The target is a bacterial cupin type-2 domain-containing protein.

Target sequence: MPHPNKIDFSAIEWISPMPGVRFKRHVVGNKQLRLVEYSREFAEPDWCVKGHTGYVIDGELEIDFDGTPVLYNTGDAINIPAGEENRHKAKILSEKATVFLSEDV

Starting nanobody, numbered sequentially along the chain: QVQLVESGGGLVQAGGSLRLSCAASGLTFSTYSVGWFRQAPGKEREFVAAIFRSRIIGYADSVKGRFTISRDNSKNTQYLQMNSLKPEDTAVYYCAATDGSGDWLDNSYPYWGQGTQVTVSS

In silico complex, binder last:
């Protein structure tokens, strides 16, 4: 049995909800931890207003903050507060991108 | 108060069709994202389809080409037409809504119906 403070993502199945995105998730208390893989095919359906804390494991993406594009690469941290004032849309610039996210739920 | 009531579930043979309805009250489709999730026994609840408040329609890869989401504004009702049903489509189907931006995560939706059972026999 794995230790309760370790999340073994290899033991969690991928969920593929839409073209160009798949993820694994684990809910711990009021936190949701996700391993997310995107491809260039991915298109955001709407402006996201959720908060995200995370890390770009591999790849390149551009996050548009209400008309202001910001480039993120492998090794960059993501720290987006929740709210309409921080609404954003991601565009995948590499063939694939992998991010880790921690989100309040 | 936002209320969602699902109907149309039942037992159907593989290859068959069902149409689910989600009757909504207390919401305006133009400012809400309204979608469908499903949960099979022992599995996490998963995204099926939605019409987002942006008017973009999303479908999970597992149902694209077989399921069609639509709405009738005069009845304030959203539909899920499920064709070419497979045993793996067996689940409780839930209608869910948010006045925020919707996506494919169930915890992005604060409003839920009670669910309707769909059983697809082989």
């Amino acid at each position: 049995m794995p230790h309760p403070n370790k999340i073994d993502f290899s033991a969690i199945e991928w969920i593929s909800p839409m073209p160009g995105v798949r993820f694994k998730r684990h809910v711990v208390g009021n936190k949701q931890l996700r391993l997310v893989e995107y491809s260039r095919e991915f298109a955001e359906p709407d402006w996201c207003v959720k908060g995200h804390t995370g890390y770009v494991i591999d790849g390149e993406l551009e996050i548009d903050f209400d008309g202001t594009p910001v480039l993120y690469n492998t090794g960059d941290a993501i720290n987006i507060p929740a709210g309409e004032e921080n609404r954003h849309k991601a565009k995948i610039l590499s063939e694939k991108a992998t991010v880790f996210l921690s989100e309040d739920v | 108060q936002v209320q969602l009531v699902e109907s149309g579930g039942g037992l159907v043979q593989a290859g068959g069709s069902l149409r689910l309805s989600c009757a909504a009250s207390g919401l305006t489709f133009s400012t809400y994202s309204v979608g469908w999730f499903r949960q099979a026994p022992g599995k996490e609840r998963e995204f099926v389809a939605a019409i987002f408040r942006s008017r973009i329609i999303g479908y999970a890869d597992s149902v694209k080409g077989r399921f069609t989401i639509s709405r009738d504004n005069s009845k304030n009702t959203q539909y899920l037409q499920m064709n070419s049903l497979k045993p793996e489509d067996t689940a409780v189907y839930y209608c869910a809504a948010t006045d925020g931006s919707g996506d494919w995560l169930d915890n992005s939706y604060p409003y839920w119906g009670q669910g309707t059972q769909v059983t697809v026999s082989s």

All structures and outcomes here come from computer prediction, with nothing measured at the bench.

## Candidate 1: CDR3

What happens to binding in the Leu105Tyr variant?

Prediction: It likely drops sharply. In the parent sequence, meaning the best design so far, Leu105 rests against the target's Phe23 and Arg34. Tyrosine is larger and more polar, but the candidate yields no reliable pose to show what it disturbs.

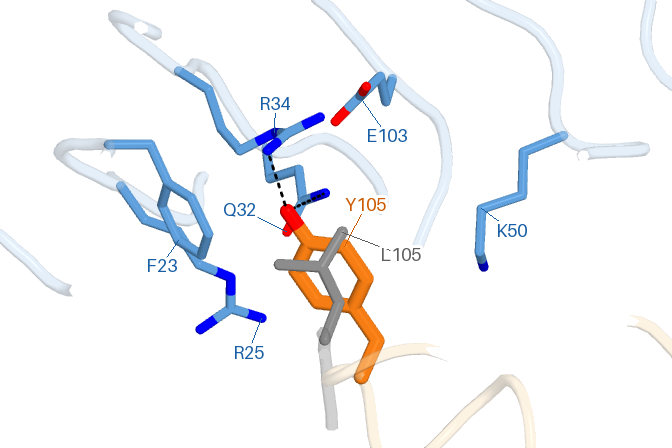
Leu105Tyr near the target's Phe23 and Arg34, with the old side chain gray, the new one orange and target residues blue. Only one of the repeated predictions is pictured each time, with dashes for its possible hydrogen bonds; the text goes by what most predictions agree on, which may be fewer bonds.

## Candidate 2: CDR2 and CDR3

What does Ile56Tyr/Gly58Val/Asn107Ser do to affinity?

Prediction: Lowers it greatly. Ile56 lies against the target's Pro45, Gly58 grazes Met18, and Asn107 hydrogen-bonds to Gln32. The candidate cannot be placed with confidence, and no single replacement can be blamed.

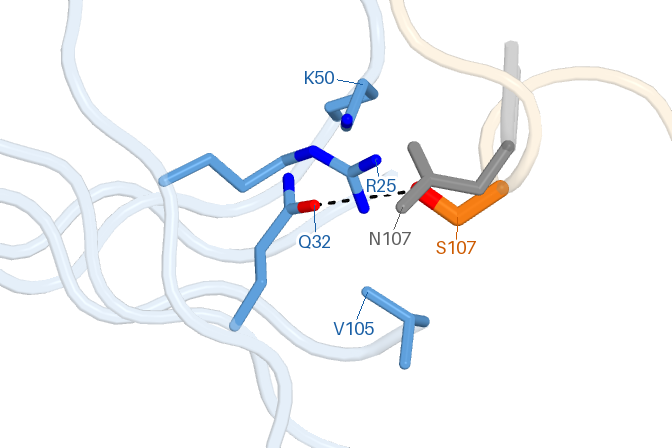
Asn107Ser near the target's Gln32 and Val105.

## Candidate 3: Two charges and a ring

Does Arg53Lys/Asp103Gln/Trp104Met give the target a stronger partner?

Prediction: No, a much weaker one, with no dependable pose. Arg53 pairs with the target's Asp46 and Glu84, Asp103 pairs with Lys50, and Trp104 covers a hydrophobic patch including Met18, Phe23 and Pro45. Losing a negative charge and a broad ring together is a plausible cause.

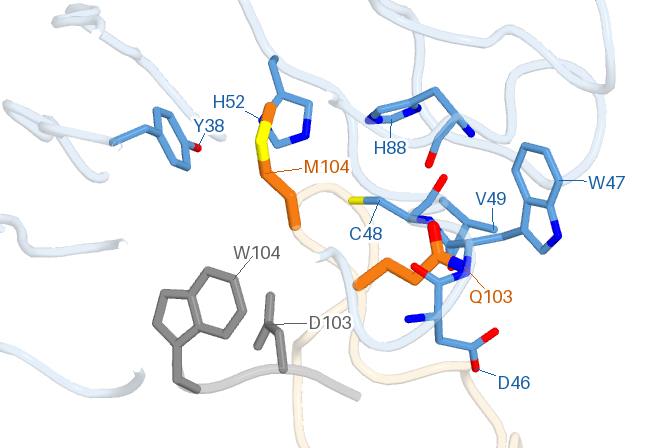
Trp104Met/Asp103Gln laid onto the parent pose, near the target's Asp46, Trp47 and Val49.

## Candidate 4: Positions 53, 105 and 107

How does binding change with Arg53Lys/Leu105Lys/Asn107Met?

Prediction: It likely goes up, and the pose shifts. Position 105 leaves the target's Phe23, and its lysine forms a salt bridge with the target's Glu44 while touching Cys48. Met107 trades the hydrogen bond to Gln32 for nonpolar contact with Ile15 and Pro17. Lys53 touches Asp46 but loses arginine's salt bridges.

The new charge pair and hydrophobic contact may outweigh the losses, though their shares are unknown. All three replacements enter the parent sequence.

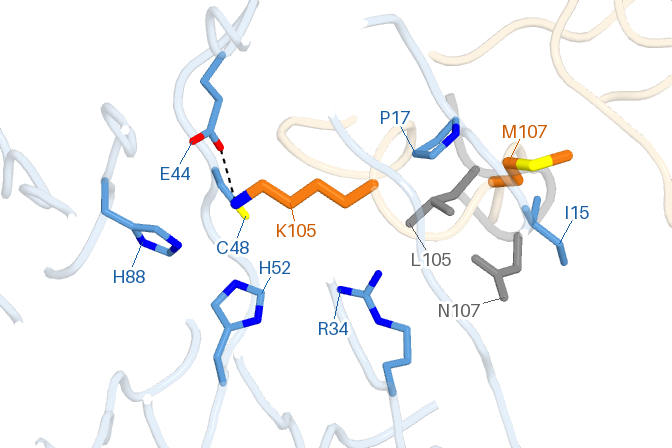
Leu105Lys/Asn107Met near the target's Ile15, Pro17 and Glu44, with the old binder laid onto the new pose.

## Candidate 5: Three aromatics

What is the effect of Ser54Tyr/Ser101Trp/Met107Phe on affinity?

Prediction: It falls steeply, and no trustworthy pose emerges. Ser54 hydrogen-bonds to the backbone of the target's Pro45, while Ser101 pairs backbone to backbone with Val49. Large rings may obstruct such close approaches, and phenylalanine may fit Ile15 and Pro17 less well than flexible methionine.

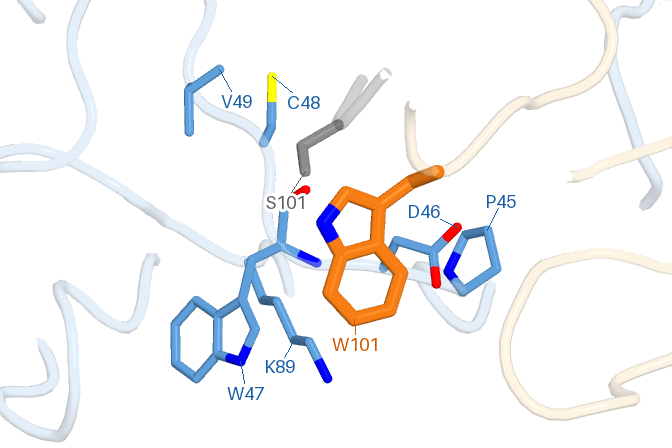
Ser101Trp laid onto the parent pose, near the target's Trp47, Cys48 and Val49.

## Candidate 6: Positions 54, 56 and 105

Is Ser54Met/Ile56Thr/Lys105Tyr a stronger partner than the parent sequence?

Prediction: No, a far weaker one. Met54 touches the target's Pro45 without serine's hydrogen bond, and the shorter Thr56 loses hold of that proline. Tyr105 gains a hydrogen bond to His52 but gives up the salt bridge to the target's Glu44. Any of these losses could contribute.

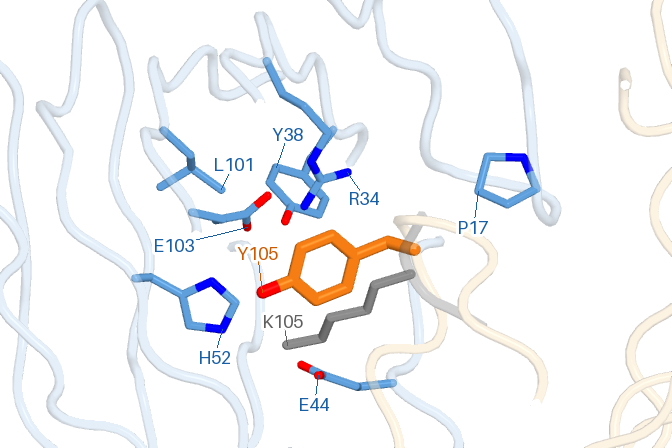
Lys105Tyr near the target's Arg34, Glu44 and His52.

## Candidate 7: An added hydroxyl

What happens to binding with Phe52Tyr?

Prediction: It likely rises. This CDR2 ring stays on the target's Pro45 and leaves Met18, while the binder's Phe47 gains a backbone hydrogen bond with the target's Ser16. The hydroxyl has no evident partner, so the benefit may be indirect. Tyr52 is carried forward.

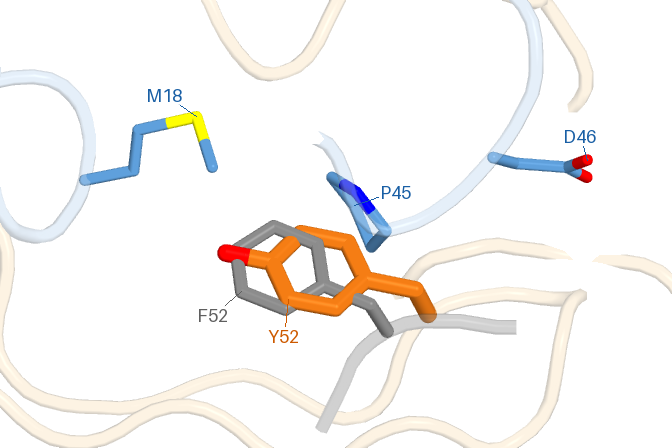
Phe52Tyr near the target's Met18, Pro45 and Asp46.

## Candidate 8: Less polar side chains

What does Tyr52Phe/Thr98Val/Lys105Ala do to affinity?

Prediction: Lowers it. Position 52 keeps its contact with the target's Pro45, and position 98 has no lasting contact either way. Ala105 touches Phe42 but cannot form lysine's salt bridge with the target's Glu44. That loss may add to the cost of undoing Tyr52.

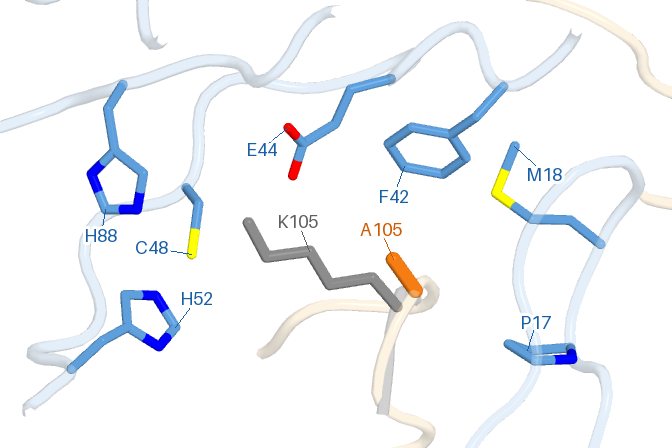
Lys105Ala near the target's Phe42, Glu44 and Cys48.

## Candidate 9: Position 54

Does Ser54Tyr make a stronger partner for the target?

Prediction: No, a much weaker one, without a credible pose. Serine sits against the target's Asp46 and hydrogen-bonds to the Pro45 backbone. Together with the methionine candidate, this suggests that the site suits a small hydrogen-bond donor.

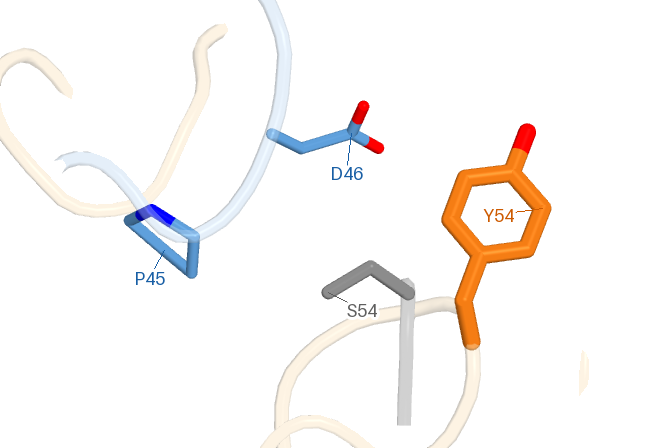
Ser54Tyr laid onto the parent pose, near the target's Pro45 and Asp46.

## Candidate 10: Positions 52, 104 and 106

How does binding respond to Tyr52Arg/Trp104Phe/Asp106Tyr?

Prediction: It likely plummets, leaving the pose uncertain. Tyr52 and Trp104 both contact the target's Pro45, and Asp106 bonds with Arg25, Gln32 and Lys50. Removing one ring, shrinking another and losing a charge could each be costly.

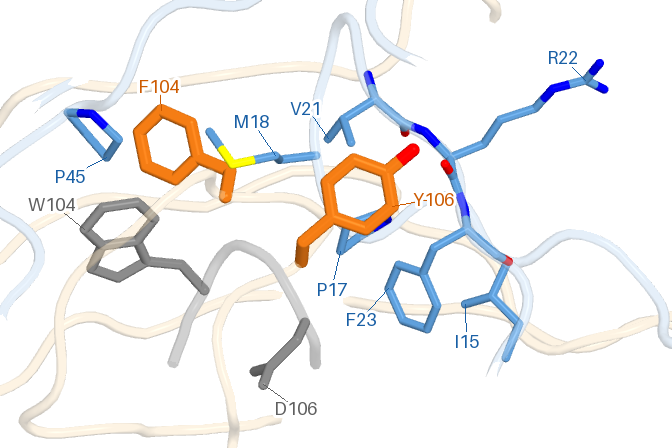
Asp106Tyr/Trp104Phe laid onto the parent pose, near the target's Met18, Phe23 and Pro45.

## Candidate 11: Positions 52, 105 and 107

Where does Tyr52Phe/Lys105Leu/Met107Asp take affinity?

Prediction: Far lower, with a shifted pose. Phe52 stays on the target's Pro45, and Leu105 returns to Phe23, abandoning the salt bridge. Asp107 leaves Ile15 and Pro17 to bond with Gln32 and Lys50. These contacts resemble the starting arrangement, and the new charge pair apparently cannot make up the losses.

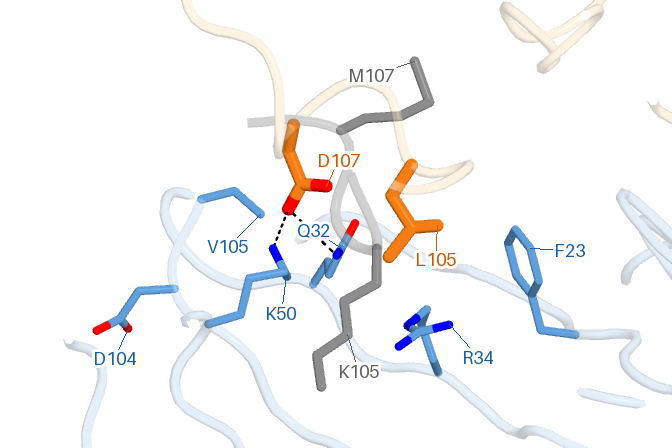
Lys105Leu/Met107Asp near the target's Phe23, Gln32 and Lys50, with the old binder laid onto the new pose.

## Candidate 12: A charge at position 59

Does Tyr59Asp offer the target a stronger partner?

Prediction: No, a far weaker one. Both side chains only brush the target's Pro19, yet the binder's Ser54 and Ile56 lose their grip on Pro45. Tyr59 may support CDR2 from within the nanobody.

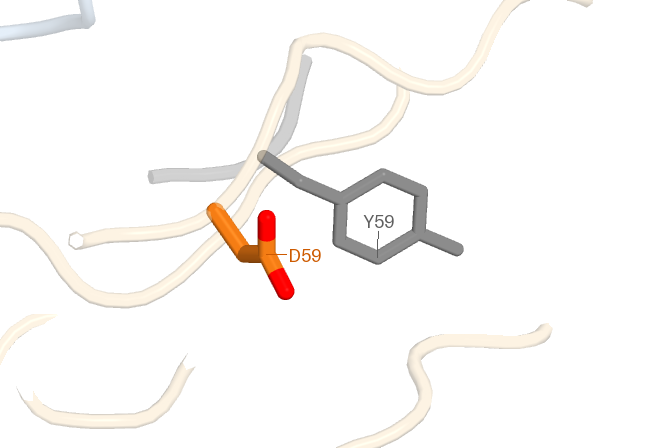
Tyr59Asp, with no target residue close enough to draw.

## Candidate 13: Leucine at position 59

What happens to binding in the Tyr59Leu variant?

Prediction: It likely drops sharply, and no reliable pose is found. The faint contact with the target's Pro19 does not explain this. Since an uncharged replacement also fares badly, the nanobody may need tyrosine's particular shape here.

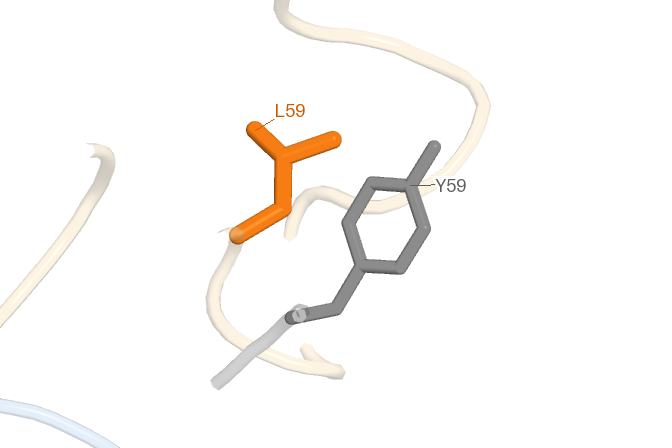
Tyr59Leu, with no target residue near enough to show.

## Candidate 14: Position 56

What does Ile56Glu do to affinity?

Prediction: Leaves it about unchanged. Glutamate lies against the target's Pro45 as isoleucine does, perhaps through the nonpolar stem of its side chain. The parent sequence keeps Ile56.

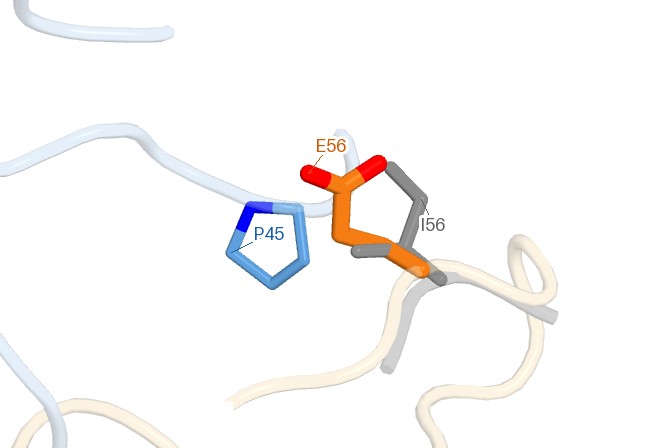
Ile56Glu beside the target's Pro45.

## Candidate 15: Position 107

Is Met107Asn a stronger partner than the parent sequence?

Prediction: No, a much weaker one, lacking a dependable pose. Short, polar asparagine is probably a poor substitute for methionine against the target's Ile15 and Pro17. The starting design accommodates Asn107, so the preference seems to depend on the surrounding replacements.

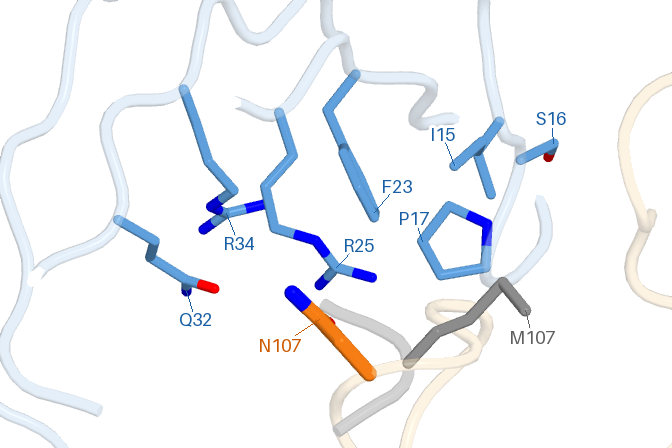
Met107Asn laid onto the parent pose, near the target's Ile15, Pro17 and Gln32.

## Candidate 16: Position 58

How does binding change with Gly58Leu?

Prediction: It likely goes up. Glycine makes no lasting contact, whereas leucine reaches the target's Pro19, a natural partner for a nonpolar side chain. The binder's Trp104 and Met107 also pick up Trp47 and Phe23, respectively, though its Phe47 loses the bond to Ser16. Leu58 is kept.

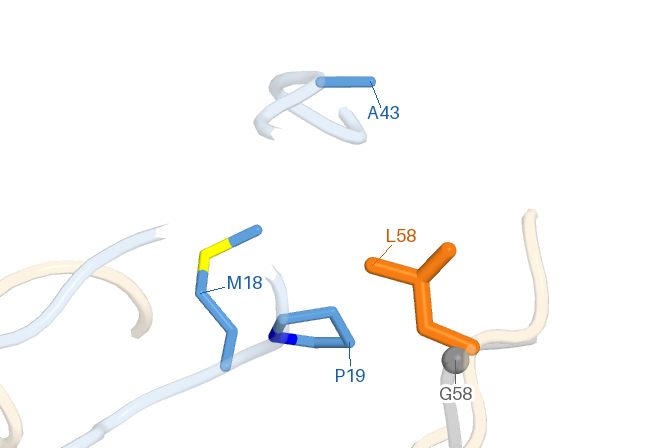
Gly58Leu near the target's Met18, Pro19 and Ala43.

## What the target wants

The best design carries Phe52Tyr/Arg53Lys/Gly58Leu/Leu105Lys/Asn107Met. It has a confidently modelled interface and is predicted to bind far better than the starting nanobody.

Final sequence: QVQLVESGGGLVQAGGSLRLSCAASGLTFSTYSVGWFRQAPGKEREFVAAIYKSRIILYADSVKGRFTISRDNSKNTQYLQMNSLKPEDTAVYYCAATDGSGDWKDMSYPYWGQGTQVTVSS

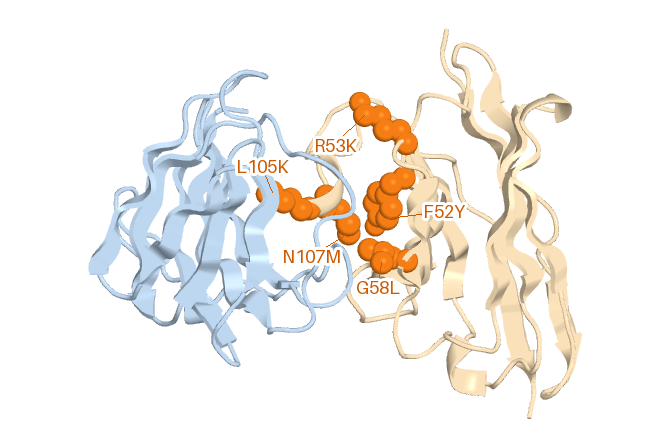
The final complex, with the target pale blue, the binder pale orange and side chains that differ from the start as orange spheres.

The predictions favor nonpolar cover for the target's Ile15 to Pro19 loop, supplied by the binder's Phe47, Leu58 and Met107. Around the target's Pro45, they favor Tyr52 and a small hydrogen-bonding Ser54, while position 56 accepts isoleucine or glutamate.

In CDR3, the favored design bridges the target's Met18 and Glu44 to Trp47 loop with Trp104, and pairs Ser101 with the Val49 backbone. Lys105 meets the target's Glu44, and Asp103 and Asp106 meet its Lys50. These five residues are only ever replaced in combinations, so their individual importance is less certain.

The predictions argue against bulk at binder position 54, tyrosine at 105, a short polar residue at 107 once Lys105 is present, and replacing Tyr59, even though it scarcely reaches the target.